User: How does a small helical protein grip a surface where greasy side chains lie among charged ones, and much of the site is loop? The target is 7-carboxy-7-deazaguanine synthase, and the binder is an 89-residue minibinder.

Target sequence: MRIAEIFYSVQGEGRLLGMPSVFIRTTGCNPRCVWCDTPYTSWKPEGKDWDVTRILAEAKQYPTRYAVVTGGEPLLSPKIDELTKKLKKANYHVTIETAATIFKPVACDLISMSPKLSNSTPWKRGRGRFAKMHEEHRLNLPVIEKFMVGYDYQLKFVVERKRDFSEIQKILSRLKNVDVNRVLVMAQSRTKKELREKELWIVDLCKAHGLRYTPRLHIELYGNRRGT

Starting binder: QEDEEKNEYRAFILMAGKYLAEMDDYVEENGLSEELYEEMDKVYEVLEKAMKKLDKNNLDDMPYYLEEIRDRIREVAEDIRENLKKKKQ

Here is the predicted structure of the unmutated complex.
Amino acid sequence: MRIAEIFYSVQGEGRLLGMPSVFIRTTGCNPRCVWCDTPYTSWKPEGKDWDVTRILAEAKQYPTRYAVVTGGEPLLSPKIDELTKKLKKANYHVTIETAATIFKPVACDLISMSPKLSNSTPWKRGRGRFAKMHEEHRLNLPVIEKFMVGYDYQLKFVVERKRDFSEIQKILSRLKNVDVNRVLVMAQSRTKKELREKELWIVDLCKAHGLRYTPRLHIELYGNRRGT
Amino acid sequence: QEDEEKNEYRAFILMAGKYLAEMDDYVEENGLSEELYEEMDKVYEVLEKAMKKLDKNNLDDMPYYLEEIRDRIREVAEDIRENLKKKKQ
């Protein structure tokens, strides 16, 4: 499976904030496409092809039993099921970071779903062609519900502006039996300054709506260049 | 089964589009060639066509769209690298 990087850090957001973990970043290859073989600029690494056994050996070098599988969309990776099963067999706590637009059965302890709000839609690009396509397909509520039924989960929403909370409430009202204690809100932010400017009003709105706030620890400590 | 395959194609198209948008931002931030925007607009067109076909349950053409999207993204990435070389000089 195609791996961009394997690294050791702390989880910067969510229910496991601060937990030292091995991060396994995929490049999003699937069985019908080979685009992750494309050499890209030094800005975005194309990744390397790794055996699952080699991924495990690399992960075991770090002093943790927490693994985070992330990337573009790790559920598109061809051997995601095998990787998660082997991580579990090796006694890892396994978190998968996903946009939750597809469902695949995986062996994980926490499904960390980040459904994209409308603030993620890039209206300026491609004369709006991608933006319209993204807007129509950024939410897959049936998939989110399948994960909520089958797994311990969290729902993470990135907010940019106050009206984004209305969108979160609409999404939550359309989901069956959501546990609001598993819904977390965080700032869209690239810098410490940006984060500070947004934190207080986001926390105020979290209090008003009964939603959890999660910080962005890597931005607090290092700014965006240290972000995941 | 068909819903799973359709969702997989959709997730690929969305991920490819996000990747292209990041390349687009990189081009803008570094003041690279205007010709790169024209190349990227053609890829956005192919992404839109692929999604429209998928939304109509036309799955027969999806492998060809995915291959074209891949090939065009490779071309854009290569041209970005060439543009960066020229700018360093």

Advisor: It has to cover nonpolar surface while finding partners for any polar groups it shields from water. All structures and binding outcomes here are computed from models of the complex, not measured. Each mutant is compared with the baseline, the best design so far. That begins as the starting binder, which the models cannot place with confidence.

User: What's the predicted binding verdict on D41L?

Advisor: Indifferent: no real change is predicted. The binder's new Leu41, on helix 2, rests against the target's loop residues Gly126 and Arg127. The start offers no reliable pose for comparing Asp41, which stays.

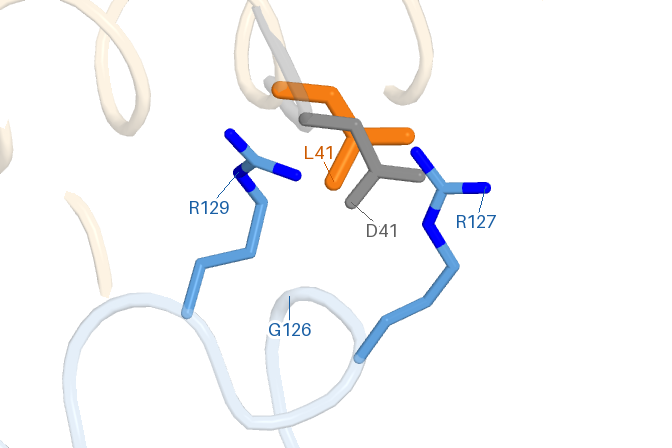
D41L near the target's Gly126, Arg127 and Arg129, with the old side chain gray, the new one orange and target residues blue. These views use one predicted model apiece and draw its polar contacts as dashes; a bond that most other predictions lack is treated as absent in the text.

User: Quick question: is L14Y expected to make the binder bind better?

Advisor: Yes, predicted binding goes up. Leu14 has no dependable placement, but Tyr14, on the binder's helix 1, settles against the target's Phe130, His134, His137 and Arg138 and hydrogen-bonds to His134. Tyrosine probably suits this patch because it offers both a ring for aromatic neighbors and a hydroxyl for histidine. This becomes the baseline.

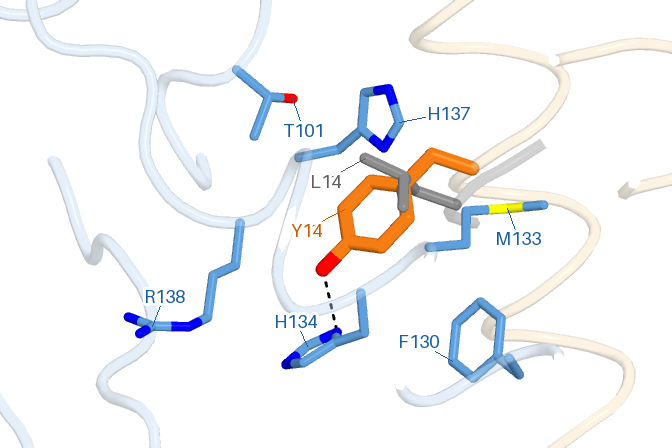
L14Y among the target's Phe130, His134, His137 and Arg138.

User: Does I13V/A16S bind less or more avidly than the baseline in the models?

Advisor: About equally, by prediction. On binder helix 1, Val13 keeps the contact Ile13 makes with the target's Met133, while Ser16 gives up Ala16's contact with the target's Trp35. Binder Tyr14 also reaches target Thr101, but binder Lys18 comes near the like-charged target Lys116. These small effects may cancel, and neither change is kept.

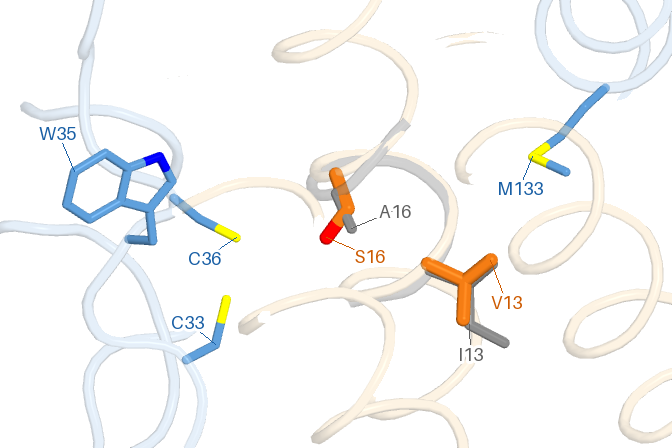
I13V/A16S with the target's Met133 and Trp35.

User: Pick the word for the predicted binding of E8D/E29R/L84Y: stronger or weaker?

Advisor: Weaker in the models, with no trustworthy pose. In the baseline, binder Glu8 forms a salt bridge with target Lys104, binder Leu84 grazes target Tyr40, and binder Glu29 has no steady partner. Aspartate has a shorter reach than glutamate, but the loss cannot be assigned to any one change. All three are dropped.

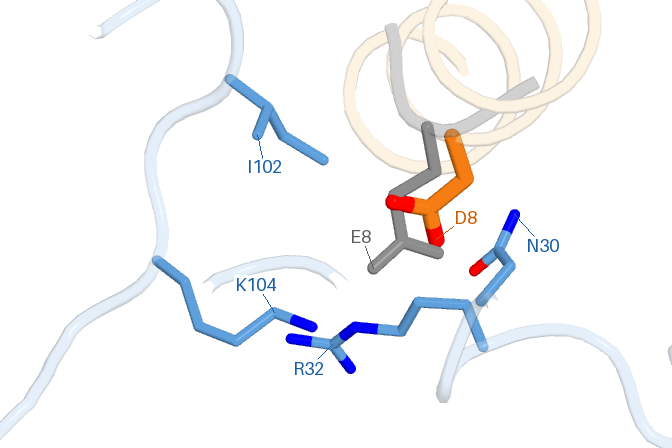
E8D near the target's Ile102 and Lys104.

User: Is R10S/E48V/R74K predicted to weaken the interaction?

Advisor: Yes, the modeled interaction weakens and the pose becomes uncertain, so the baseline stands. There, the binder's Arg10 lies against target His137, its Glu48 brushes target Arg129 and Met133, and its Arg74 pairs with target Asp37. Serine and valine remove reach and charge, and lysine reshapes a positive tip. Any of these could contribute.

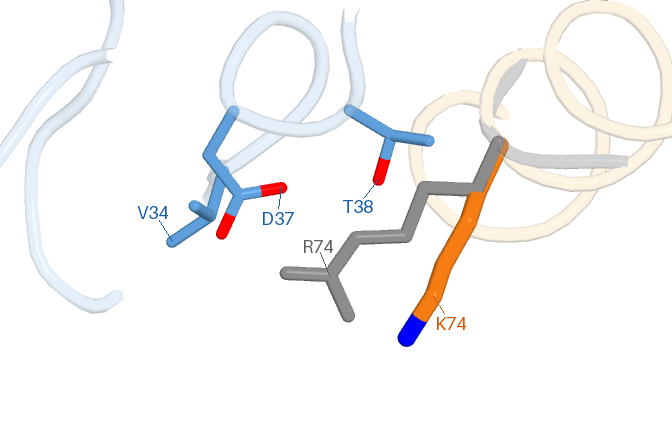
R74K laid onto the earlier design's pose, near the target's Val34, Asp37 and Thr38.

User: Determine whether predicted binding rises after M23F.

Advisor: Yes, it is predicted to rise, and this becomes the baseline. The contacts don't explain why. On binder helix 1, Met23 leans on the target's Tyr40, whereas Phe23 only skims the target's Pro31, and binder Ile73 loses its contact with target Trp35.

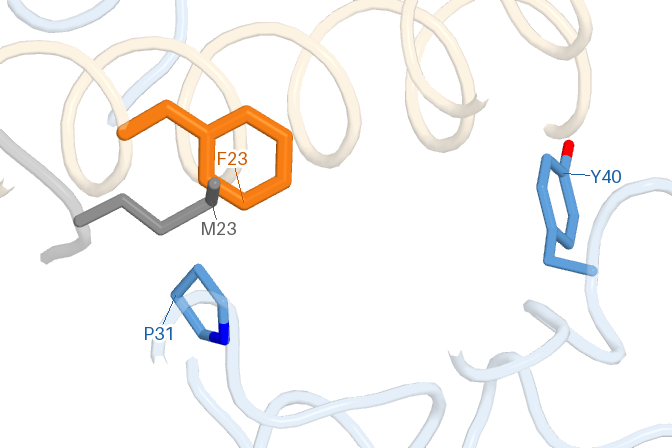
M23F with the target's Pro31 and Tyr40.

User: What's the modeled verdict on D24W/D25Q/E45D?

Advisor: Favorable: stronger predicted binding, and all three carry forward. Binder Asp24 pairs with target Arg127 and touches Gly126, while Trp24 spreads across the target's Gly126, Arg127 and Arg129. Binder Gln25 gives up Asp25's salt bridge to target Arg125 and its hydrogen bond to the Gly126 backbone.

On binder helix 2, Asp45 forms a salt bridge with target Arg129, which Glu45 hardly reaches. Binder Glu34 takes over target Arg127 from binder Asp41, which gains a backbone hydrogen bond to Arg129. A broad ring against the arginines, with acids meeting their charges, plausibly suits this stretch, though no single change can take the credit.

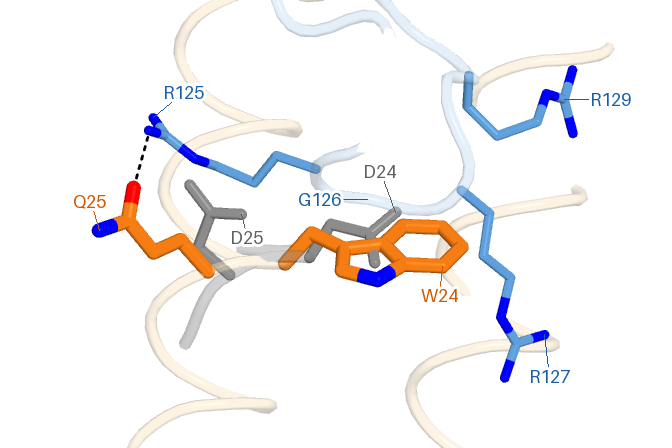
D24W/D25Q beside the target's Arg125, Gly126, Arg127 and Arg129.

User: Quick question: does D41N improve predicted binding?

Advisor: No, it is predicted to bind far worse and is dropped. Binder Asp41 holds target Arg129 through a salt bridge and a backbone hydrogen bond. Asn41 still hydrogen-bonds to it but has no charge. The pose moves, separating binder Trp24 from target Arg129 and binder Glu34 from target Arg127. The charge seems to anchor this arrangement. D41L may have cost nothing because the starting binder has no settled pose to lose.

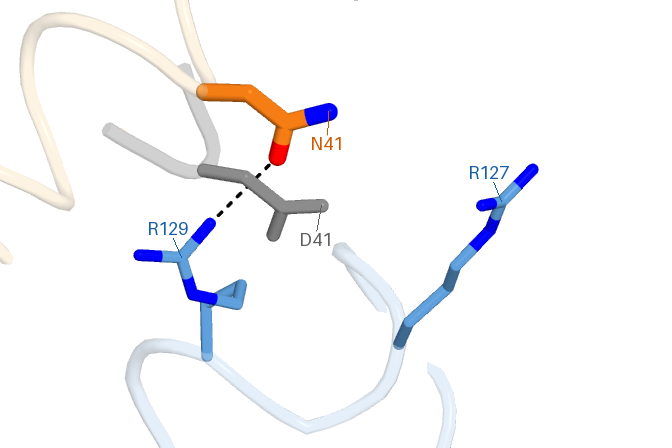
D41N with the target's Arg127 and Arg129.

User: Is R81K/L84I expected to bind less or more avidly than the baseline?

Advisor: Equally avidly, as modeled. On binder helix 3, Arg81 grazes target Thr38, whereas Lys81 rests on target Val34. Binder Leu84 has no steady partner, and Ile84 just reaches target Trp35. These conservative changes seem only to rearrange marginal contacts, and neither is kept.

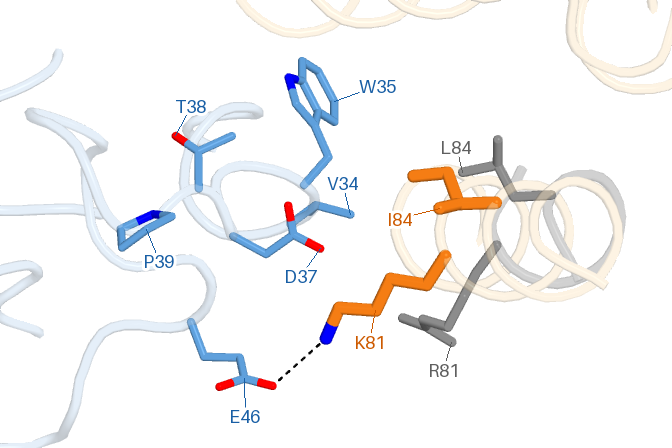
R81K/L84I near the target's Val34, Trp35 and Thr38.

User: Stronger or weaker: which describes the prediction for M15H/R81M?

Advisor: Stronger predicted binding, making a new baseline. On binder helix 1, Met15 lies against the target's Gly72, Glu73 and Leu76. His15 keeps the latter two and adds a hydrogen bond to target Thr101. Binder Met81 trades Arg81's glancing contact with target Thr38 for nonpolar packing on the target's Trp43 and Pro45, while binder Glu8 slips off target Ile102. A polar ring in a partly polar spot and a greasy chain on a greasy patch could both help, but their shares are unknown.

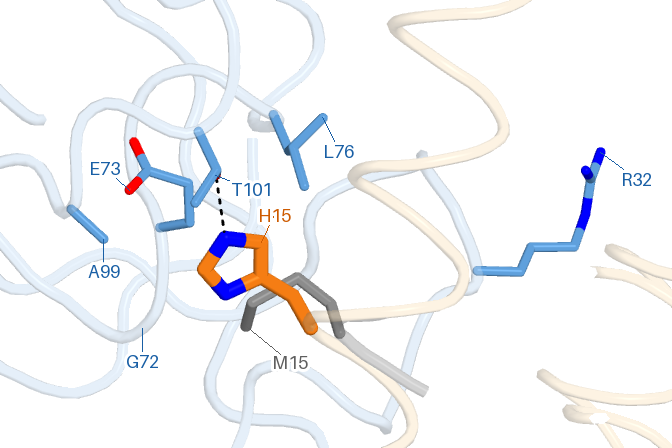
M15H with the target's Gly72, Glu73, Leu76 and Thr101.

User: Does I13D/E22R weaken the modeled interaction?

Advisor: Yes, predicted binding weakens greatly and no reliable pose remains, so both are dropped. In the baseline, binder Ile13 sits against target Met133, and binder Glu22 brushes target Pro39. Valine preserves the Met133 contact, whereas aspartate would press a charge against a nonpolar side chain. That is a plausible cause, although the charge reversal at position 22 may also matter.

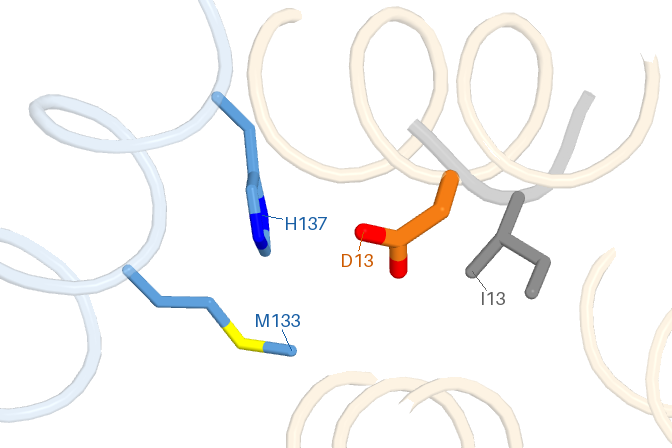
I13D near the target's Met133 and His137.

User: Determine whether A11L raises predicted binding.

Advisor: No, it falls sharply in the models, and alanine stays. Binder Ala11 fits against the target's Leu76 and Ile102, while Leu11 keeps only Ile102 and the binder shifts. The binder's Glu8, Tyr14 and His15 lose the target's Lys104, Thr101 and Glu73, respectively, and new contacts with the target's Arg125 and Arg127 don't compensate. Leucine is probably too bulky for this close approach of helix 1.

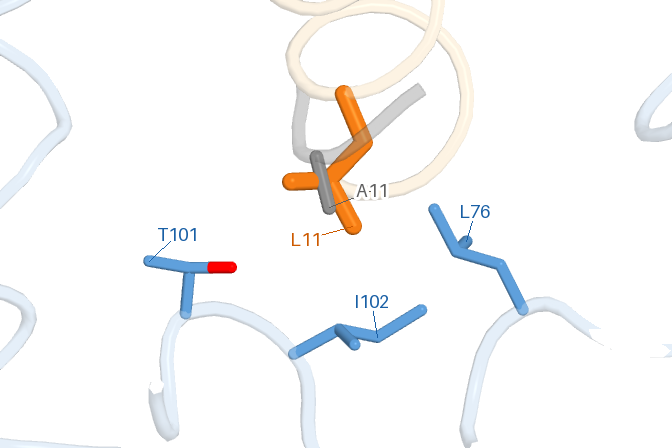
A11L with the target's Leu76, Thr101 and Ile102.

User: What's the computed verdict on F12T/K18E/D45Q?

Advisor: Unfavorable: weaker predicted binding, so none is kept. Binder Glu18 turns Lys18's likely repulsion with target Lys116 into a salt bridge, keeps target Phe130 and hydrogen-bonds to target His134. However, binder Thr12 loses Phe12's packing on the target's Asn30 and Trp35, and binder Gln45 loses Asp45's bridge to target Arg129. As the pose shifts, binder Tyr19 leaves target Trp35, and binder Trp24 and Asp41 lose contacts with Arg129. Those losses apparently outweigh the new charge pair.

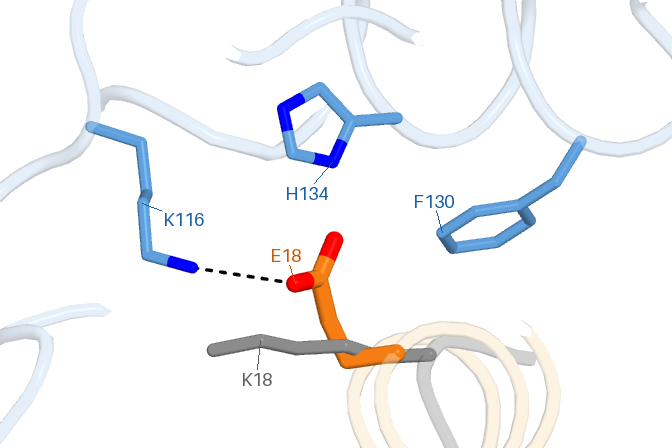
K18E with the target's Lys116, Phe130 and His134.

User: Quick question: is Y19L/I73M/M81N predicted to bind better?

Advisor: No, predicted binding stays about the same, and the baseline holds. Binder Tyr19 contacts the target's Trp35 and Cys36, hydrogen-bonding to the latter's backbone, while Leu19 only skims target Gly28. Binder Met73 loses Ile73's contact with target Trp35, and Asn81 retains little of Met81's packing. The pose moves and sheds further contacts, so the contact changes leave the level outcome unexplained.

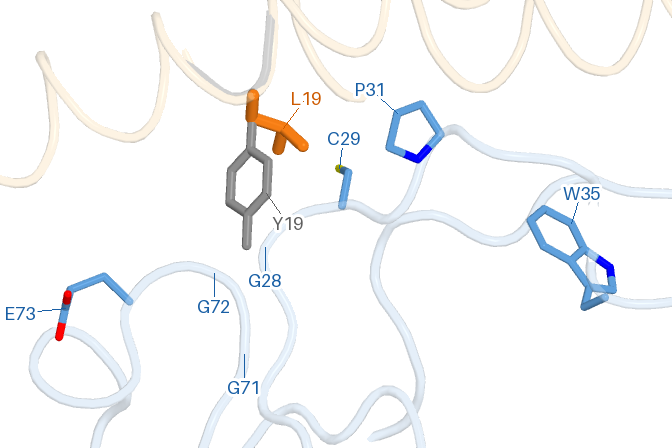
Y19L near the target's Gly28, Cys29 and Trp35.

User: Does E8Y/F23V/Y26F bind less or more avidly than the baseline, by prediction?

Advisor: More avidly in the models, and it becomes the baseline. Binder Tyr8 exchanges Glu8's salt bridge to target Lys104 for packing on the target's Leu76 and Ile102. Binder Phe23, by now resting on target Trp43, shrinks to a valine that hardly reaches it. Binder Phe26 keeps Tyr26's contact with Trp43 but not with target Pro39. Covering nonpolar surface may be worth more than the salt bridge, though Tyr8 is not tested alone.

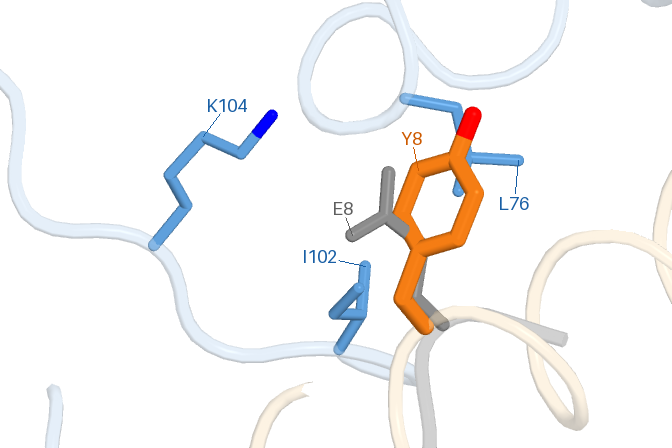
E8Y with the target's Leu76, Ile102 and Lys104.

User: Pick the word for the modeled binding of G17S/V23F/K42R: stronger or weaker?

Advisor: Much weaker, by prediction, and all are dropped. Binder Gly17 grazes target Phe130, while Ser17 presses on target Met133. Binder position 23 moves from the edge of target Trp43 onto Trp35, and position 42 has no steady partner either way. Despite some new contacts, the shifted pose strips binder Tyr14 of the target's Phe130 and Met133 and of its hydrogen bond to His134. Since earlier baselines accommodate Phe23, crowding by Ser17 is a reasonable but unproven suspect.

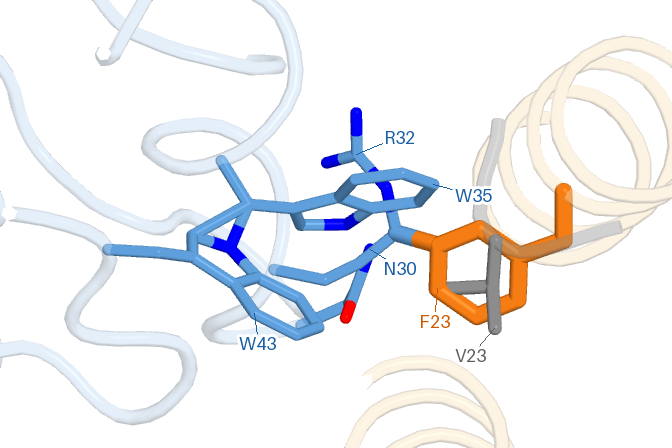
V23F near the target's Trp35 and Trp43.

User: Is A21S/A77G/K85R expected to weaken the interaction?

Advisor: No, the predicted interaction is essentially unaffected, and none is kept. Binder Ser21 touches target Phe130 just as Ala21 does. On binder helix 3, Gly77 gains a faint contact with the target's Trp43 and Pro45, and position 85 stays without a steady partner. Little changes at the interface.

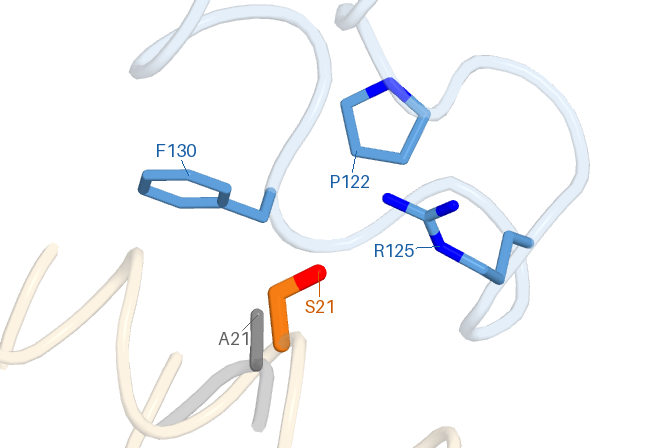
A21S near the target's Pro122, Arg125 and Phe130.

User: Which design comes out best overall?

Advisor: The baseline reached with E8Y/F23V/Y26F. Relative to the start, it carries E8Y/L14Y/M15H/M23V/D24W/D25Q/Y26F/E45D/R81M. Its predicted binding is far better, and its interface is modeled with confidence.

Final binder: QEDEEKNYYRAFIYHAGKYLAEVWQFVEENGLSEELYEEMDKVYDVLEKAMKKLDKNNLDDMPYYLEEIRDRIREVAEDIMENLKKKKQ

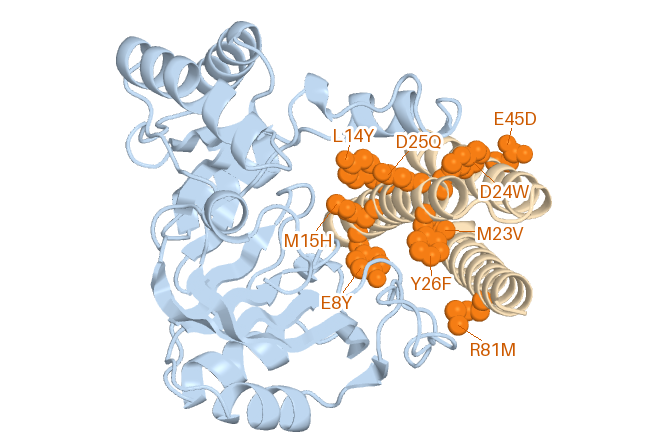
The whole final complex, with the target pale blue, the binder pale orange and side chains that differ from the start as orange spheres.

User: What does this target want from a binder?

Advisor: The predictions favor a helix 1 that mixes rings with small residues. Binder Tyr14 is central, packing on the target's Phe130, Met133, His134 and His137 and hydrogen-bonding to His134. Binder Tyr8 covers the target's Leu76 and Ile102, His15 hydrogen-bonds to target Thr101, and Phe26 meets target Trp43, although these three arrive alongside other changes.

At the target's Arg127 and Arg129, the models favor binder Trp24 together with acids on helix 2. Binder Glu34 pairs with Arg127, while Asp41, Asp45 and Glu48 surround Arg129. Helix 3 appears more tolerant.

The clearest things to avoid, by prediction, are bulk at binder position 11 and loss of the charge at 41. With less certainty, the models also favor keeping position 13 nonpolar, 17 a glycine and 45 acidic.